User: The target is a bacterial protein, an ArpU-family phage transcriptional regulator, or possibly one domain of it.

Target sequence: MSTTKNNIDYIKTVQNIKSFFDEFQYLVFLLGSKNKIKLNTDGLIEIKVLTGNKISLTPIGHLVQFYMGILNDMKALHRFILIKCYIDKQKDIITMMEIPYEIAQFKRIKKHAVLNLAEKLEMIVEKN

Starting minibinder, 79 residues: MPNLSPGEREKEESREELARLYADAVEQLKELIVEFRERKRELEESGDDSEEGREALEETKAQLKALILVKGLAQRKQQ

Structure prediction before any mutation:
Amino acid sequence: MSTTKNNIDYIKTVQNIKSFFDEFQYLVFLLGSKNKIKLNTDGLIEIKVLTGNKISLTPIGHLVQFYMGILNDMKALHRFILIKCYIDKQKDIITMMEIPYEIAQFKRIKKHAVLNLAEKLEMIVEKN
Amino acid sequence: MPNLSPGEREKEESREELARLYADAVEQLKELIVEFRERKRELEESGDDSEEGREALEETKAQLKALILVKGLAQRKQQ
């Protein structure tokens, strides 16, 4: 079923998304303690240790690559907002200053970004 | 194959791949937790209080905490 905003427990869905990003950060940390999740100049997630390296062949490396694929397949604006909010833990007011949107539009875009990712991860929580 | 649209088939394949990845990762995490608990114990028993020794112990503790947390999350996703 395609979910609508009215059927979704957004608060619990956000909690699932926060938990996902915490897990993803830990997986990246386990590949090497110096690894950080950052956007490159093309706005894509890049983790240097995975490029041309045997660590990408481990089970943890495969999980990181799987999740990177999902995140890098998202709209660039959605990925930017999610990384700033849930990886960098940047306040929304600061993130808004980096994009040309007012607060009402930013909150709508952020909600769409959360829901799009949650659908791809099968982490949407529905109300009854 | 019952009535899956191409989009539903892609989701099912992705879910199956993720399940395999988590199963493999859980086995790796179990092995790593054992190894890092042993390394932590060895570092604690060594009595090495140099800066290098303290940094190694703190890094091992951080890695062990991450391993235990990720294993718990991964096991919940196997259900």

What is the binding site like?

Reply: It is mostly helical. The target's Pro59, Ile60, His62, Leu63, Phe66 and Tyr67 face the binder's first helix, while Tyr26, Leu27, Phe29 and Leu30 face the second. The target's acidic Glu23 meets both. All structures and outcomes here come from computational predictions of the interface, not measurements.

User: Say whether L21Y, A25Y and E59N together raise binding.

Reply: They don't; predicted binding falls sharply. In the starting binder, Leu21 and Ala25 touch target Leu63, and Glu59 hydrogen-bonds to target Ser33. The variant has no reliable pose. Two tyrosines may crowd the interface, but no single replacement can be blamed. The start remains the working design.

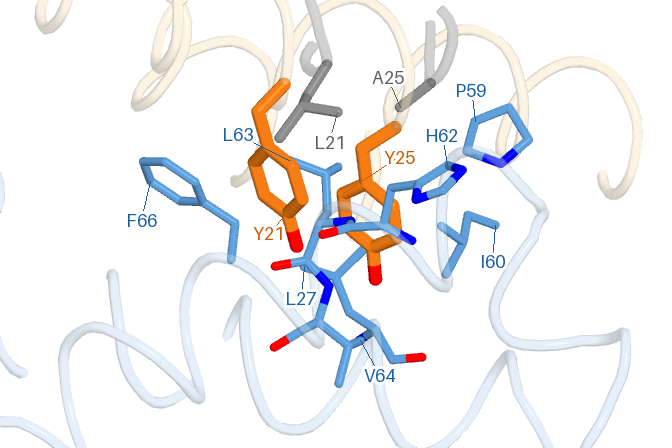
A25Y and L21Y are overlaid on the earlier pose, with old side chains gray, new ones orange and target residues, including His62, Leu63 and Phe66, blue. Here and below, any dashes link polar atoms that lie close in one sampled model; the description keeps to bonds found in a majority of the models.

User: Should S14M be considered a gain-of-binding variant?

Reply: Yes, it is predicted to gain binding. Ser14, in the first helix, only grazes target Phe66. Methionine rests against that ring and reaches target Glu122, so its longer, nonpolar chain probably buries more surface. S14M joins the working design.

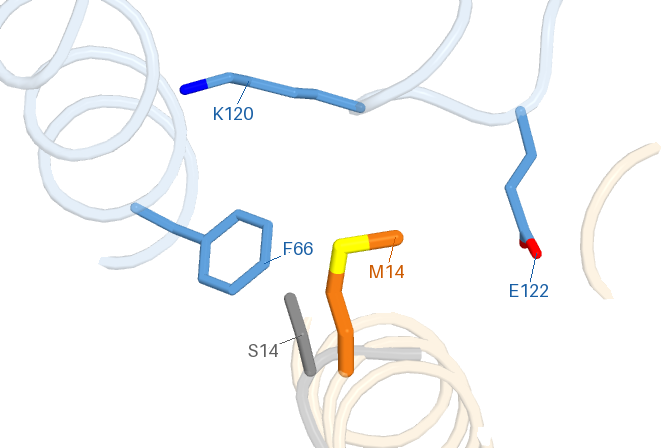
S14M is shown with target Phe66, Lys120 and Glu122.

User: Suppose someone swaps in M14Y, L21E and D24W. Is that an upgrade?

Reply: No, a large predicted downgrade. These first-helix positions normally cover a patch including target Pro59, Leu63 and Phe66. The variant cannot be placed with confidence, so burying a charge at position 21 is only one possible cause.

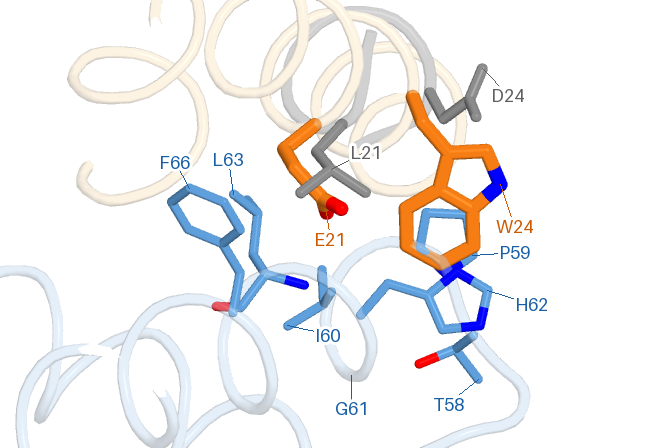
L21E and D24W are overlaid on the earlier pose near target Pro59, His62, Leu63 and Phe66.

User: After E17F, D24F and L67F, how well does the binder bind?

Reply: Much less well, the predictions say. Binder Phe24 and Phe67 still meet target Pro59 and Leu30, respectively, but Phe17 loses glutamate's contact with target Phe66. Binder Leu21 also leaves Phe66, and Leu18 leaves target Tyr67, suggesting that the added rings unsettle the first helix.

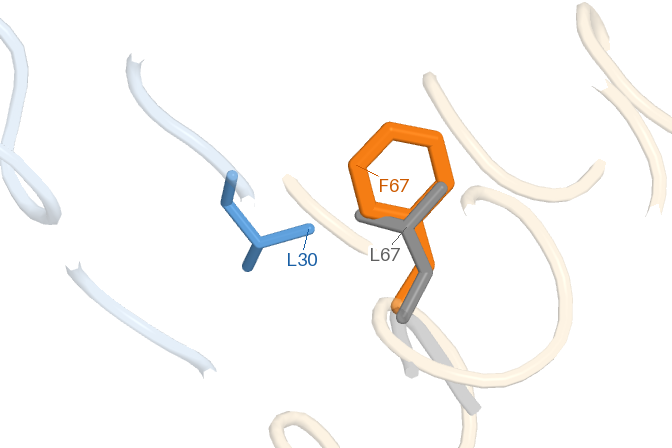
L67F is shown beside target Leu30.

User: Does L21Y alone bind more tightly than the working design?

Reply: No, it is predicted to bind far less tightly. Tyrosine touches target His62, Leu63 and Phe66 just as leucine does, so the contacts don't explain the drop. Its rigid ring and hydroxyl may fit this space poorly.

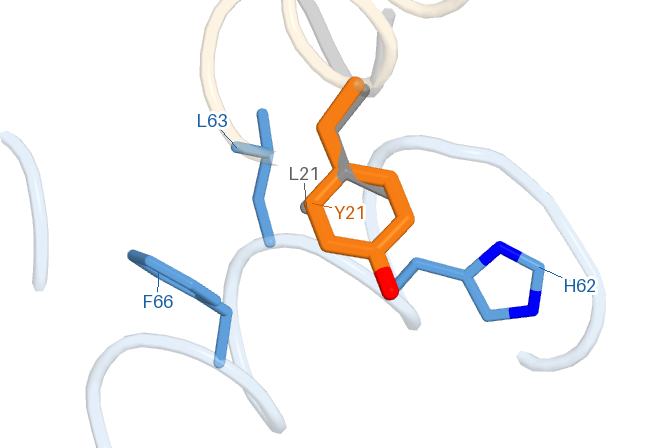
L21Y is shown among target His62, Leu63 and Phe66.

User: Imagine the working design with only L18N changed. How does its affinity compare?

Reply: Its predicted affinity is much lower. Leu18, in the first helix, lies against target Phe66 and Tyr67, whereas no dependable pose emerges with asparagine. A small polar amide is probably a poor partner for those aromatic rings.

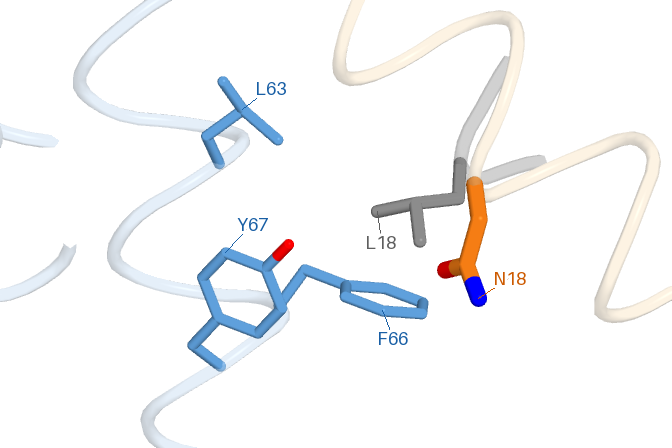
L18N is overlaid on the earlier pose near target Leu63, Phe66 and Tyr67.

User: Does Y22M raise binding?

Reply: It does, in the prediction. Binder Tyr22 hydrogen-bonds to target Glu23 and Tyr67 and touches Leu63 and Tyr67. Methionine keeps only the Leu63 contact. A slimmer nonpolar chain may fit well enough to outweigh the lost hydrogen bonds. Y22M is carried forward.

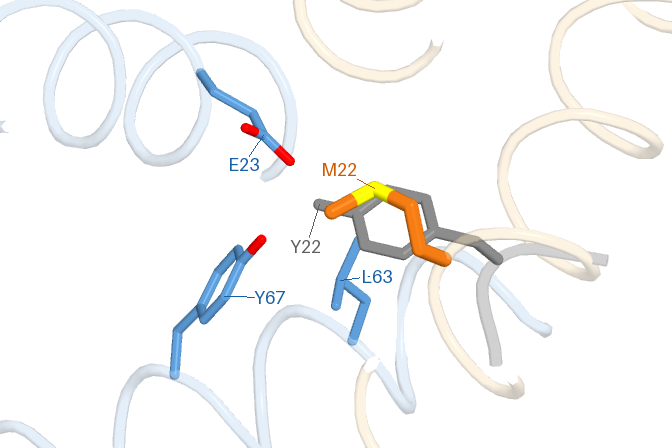
Y22M is shown with target Glu23, Leu63 and Tyr67.

User: Do D24L, A62Y and L69M make a gain-of-binding variant?

Reply: No, the computed loss is large. Binder Leu24 and Met69 keep their target partners, Pro59 and Tyr26, and Tyr62 meets target Phe29 more fully than alanine does. Nearby, binder Ala66 loses touch with target Leu30. Added bulk may shift the second helix, though the three effects cannot be separated.

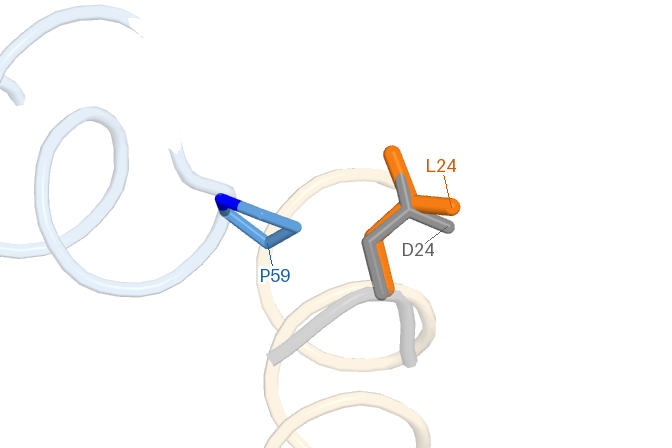
D24L is shown beside target Pro59.

User: Would swapping in L18H, L21F and L32K be an upgrade?

Reply: No, a predicted downgrade. Binder His18 retains leucine's aromatic partners and adds a hydrogen bond to target Tyr67, Phe21 adds target Leu63, and Lys32 engages target Ile60. These gains don't explain the result, although polar groups on a hydrophobic surface can cost more than they return.

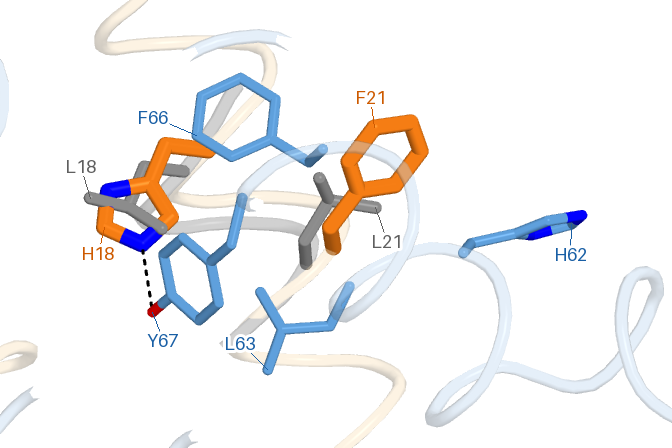
L21F and L18H are shown with target His62, Leu63, Phe66 and Tyr67.

User: How well does it bind after M1N?

Reply: It is expected to bind about as well as before. Neither residue, at the binder's loop-like N-terminus, makes lasting contact with the target. Met1 stays.

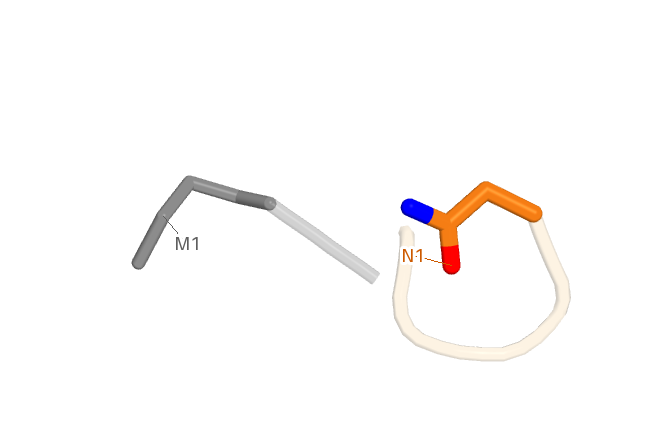
M1N is shown with the old binder overlaid on the new pose and no target residue close enough to draw.

User: Does the L21M variant bind more tightly?

Reply: No, far less tightly, as modelled. Methionine keeps target His62 and Phe66 and adds Leu63, while binder Glu17 loses Phe66. Since both tyrosine and methionine fare badly here, leucine's compact, branched shape seems to matter beyond its hydrophobicity.

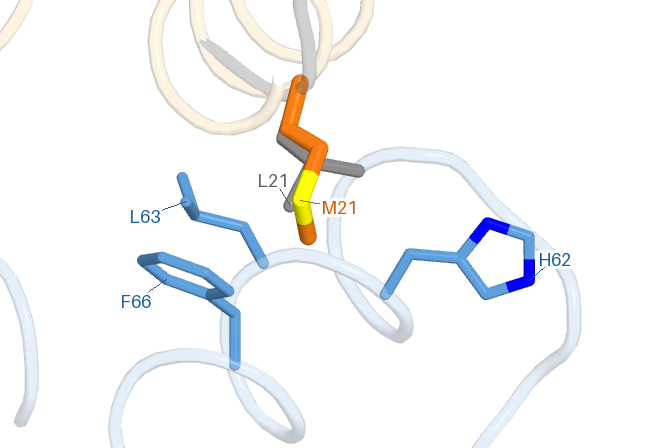
L21M is shown among target His62, Leu63 and Phe66.

User: If V70Y is the only difference, how does affinity compare?

Reply: Computed affinity is lower than the working design's. Val70, in the second helix, sits against target Glu23, Tyr26 and Leu27. Tyrosine gains a hydrogen bond to Glu23 but gives up Tyr26, and binder Arg15 loses target Glu122. The new bond apparently cannot make up for the disturbed packing.

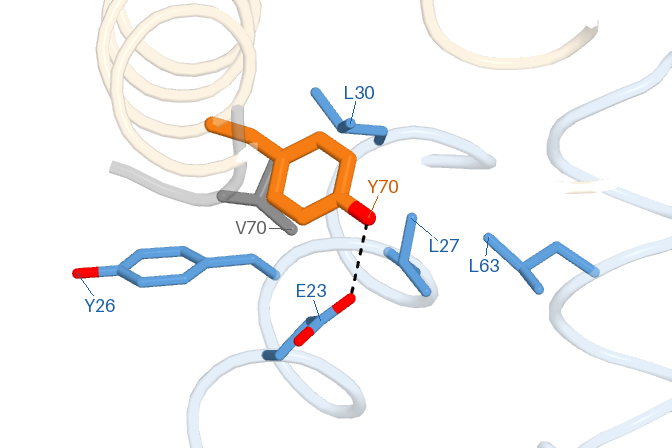
V70Y is shown with target Glu23, Tyr26 and Leu27.

User: Say whether R15H, D24F and L32Y raise binding.

Reply: They don't; they lower predicted binding greatly. Binder His15 keeps arginine's contact with target Glu122 and adds hydrogen bonds to it and the Lys120 backbone. Binder Phe24 stays on target Pro59 and Tyr32 engages target Ile60, but binder Leu21 loses target His62. Disturbing that sensitive leucine might outweigh the gains.

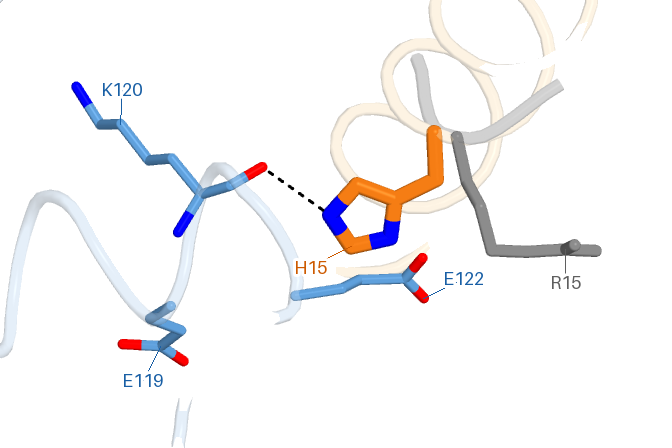
R15H is shown with target Glu119, Lys120 and Glu122.

User: Does L67A count as a gain-of-binding variant?

Reply: Yes, it gains predicted binding. Alanine still touches target Leu30, which binder Phe36 now reaches too. Binder Glu59 settles against target Ser33, although Met22 slips away from target Leu63. Trimming this second-helix side chain may let its neighbors approach more closely. L67A enters the working design.

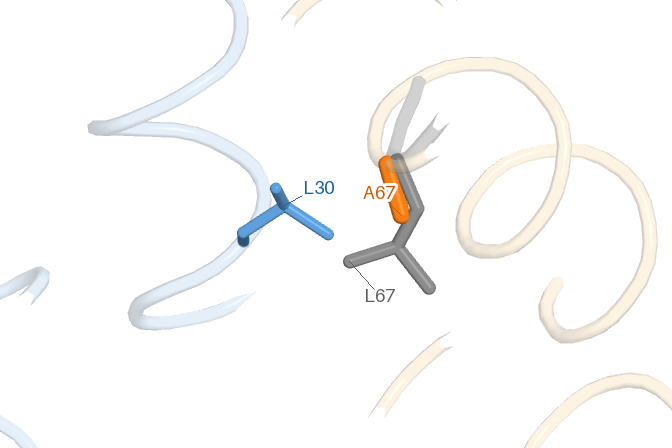
L67A is shown beside target Leu30.

User: Suppose M22I, L73M and A74L go in together. Is that an upgrade?

Reply: Yes, a predicted upgrade. Binder Ile22 restores contact with target Leu63, and Met73 keeps target Glu23 while adding Tyr26. Binder Leu74 reaches target Glu23 and Leu63, where alanine has no stable contact, and binder Lys77 gains a hydrogen bond to target Tyr67. Fuller packing plausibly helps, but the credit belongs to the set. All three are kept.

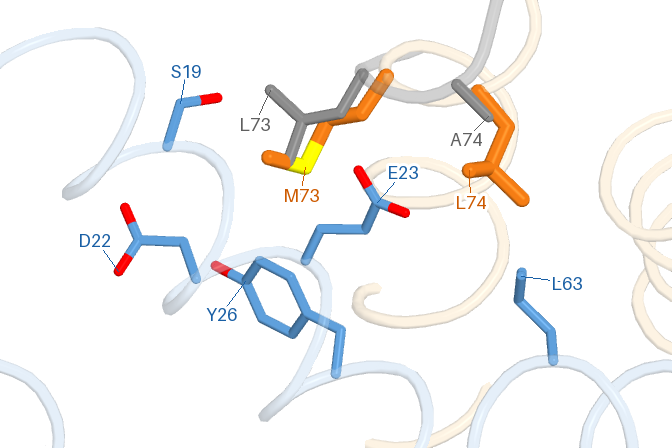
L73M and A74L are shown with target Glu23, Tyr26 and Leu63.

User: After K11Q, how well does it bind?

Reply: About as well as before, by prediction. Lys11, in the first helix, only brushes target Glu119 and Glu122. Glutamine hydrogen-bonds to the backbone of target Lys120, but at the interface's edge this may merely replace a bond to water. Lys11 stays.

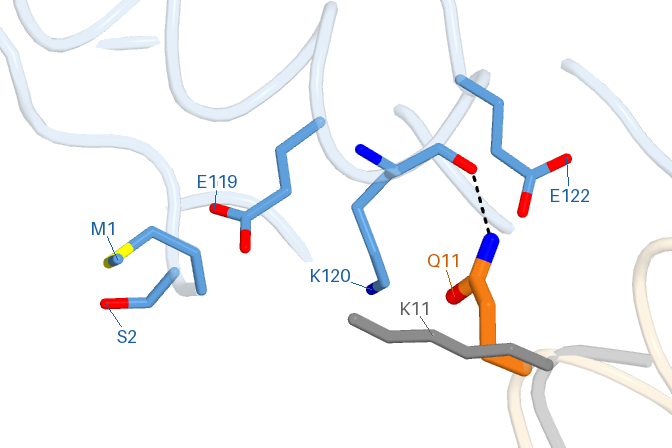
K11Q is shown with target Glu119, Lys120 and Glu122.

User: Does the L69I variant bind more tightly than the working design?

Reply: No, it is modelled to bind about as tightly. Both isomers lean on target Tyr26 from the second helix, presumably covering similar surface. Leu69 stays.

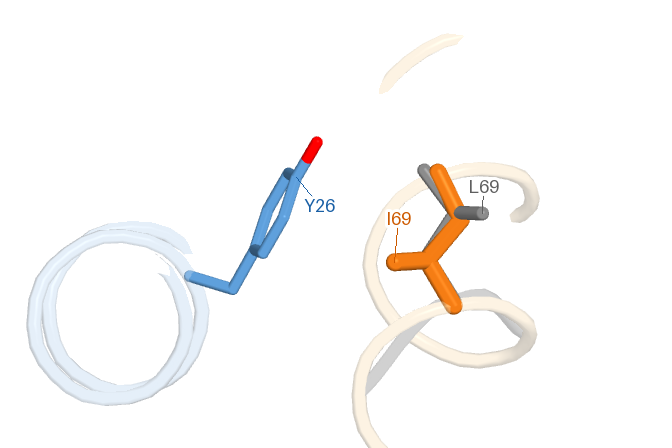
L69I is shown beside target Tyr26.

User: Which design ranks highest overall?

Reply: The one carrying S14M, Y22I, L67A, L73M and A74L relative to the start. Its predicted binding is far better than the starting design's, and its interface is modelled with confidence.

Its sequence: MPNLSPGEREKEEMREELARLIADAVEQLKELIVEFRERKRELEESGDDSEEGREALEETKAQLKAAILVKGMLQRKQQ

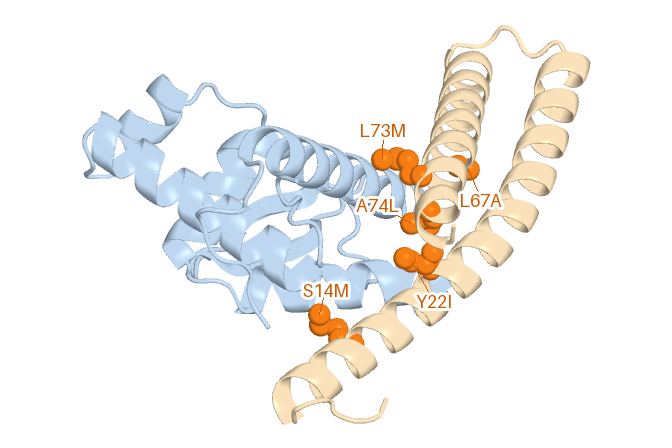
The whole complex is shown with the target pale blue, the binder pale orange and side chains that differ from the start as orange spheres.

User: What does this target want from a binder?

Reply: The predictions favor nonpolar side chains of well-matched size. On the binder's first helix, that means Met14, Leu18 and Leu21 around target Phe66, and isoleucine or methionine at position 22 by target Leu63. On the second, they favor a small Ala67 at target Leu30, leucine or isoleucine at 69, a compact Val70, and Met73 with Leu74 across target Glu23, Tyr26 and Leu63.

Polar contacts border this core. Binder Arg15 and Lys77 form salt bridges with target Glu122 and Glu23, while binder Gln28 and Glu59 hydrogen-bond to the target's Ile60 backbone and Ser33, though no variant isolates their value.

The predictions disfavor replacing Leu21, making position 18 polar or putting tyrosine at 70. Large hydrophobic replacements for binder Asp24 also fare badly, though only seen in combinations. An extra hydrogen bond does not reliably improve predicted binding, so it is a poor reason to give up well-fitted packing.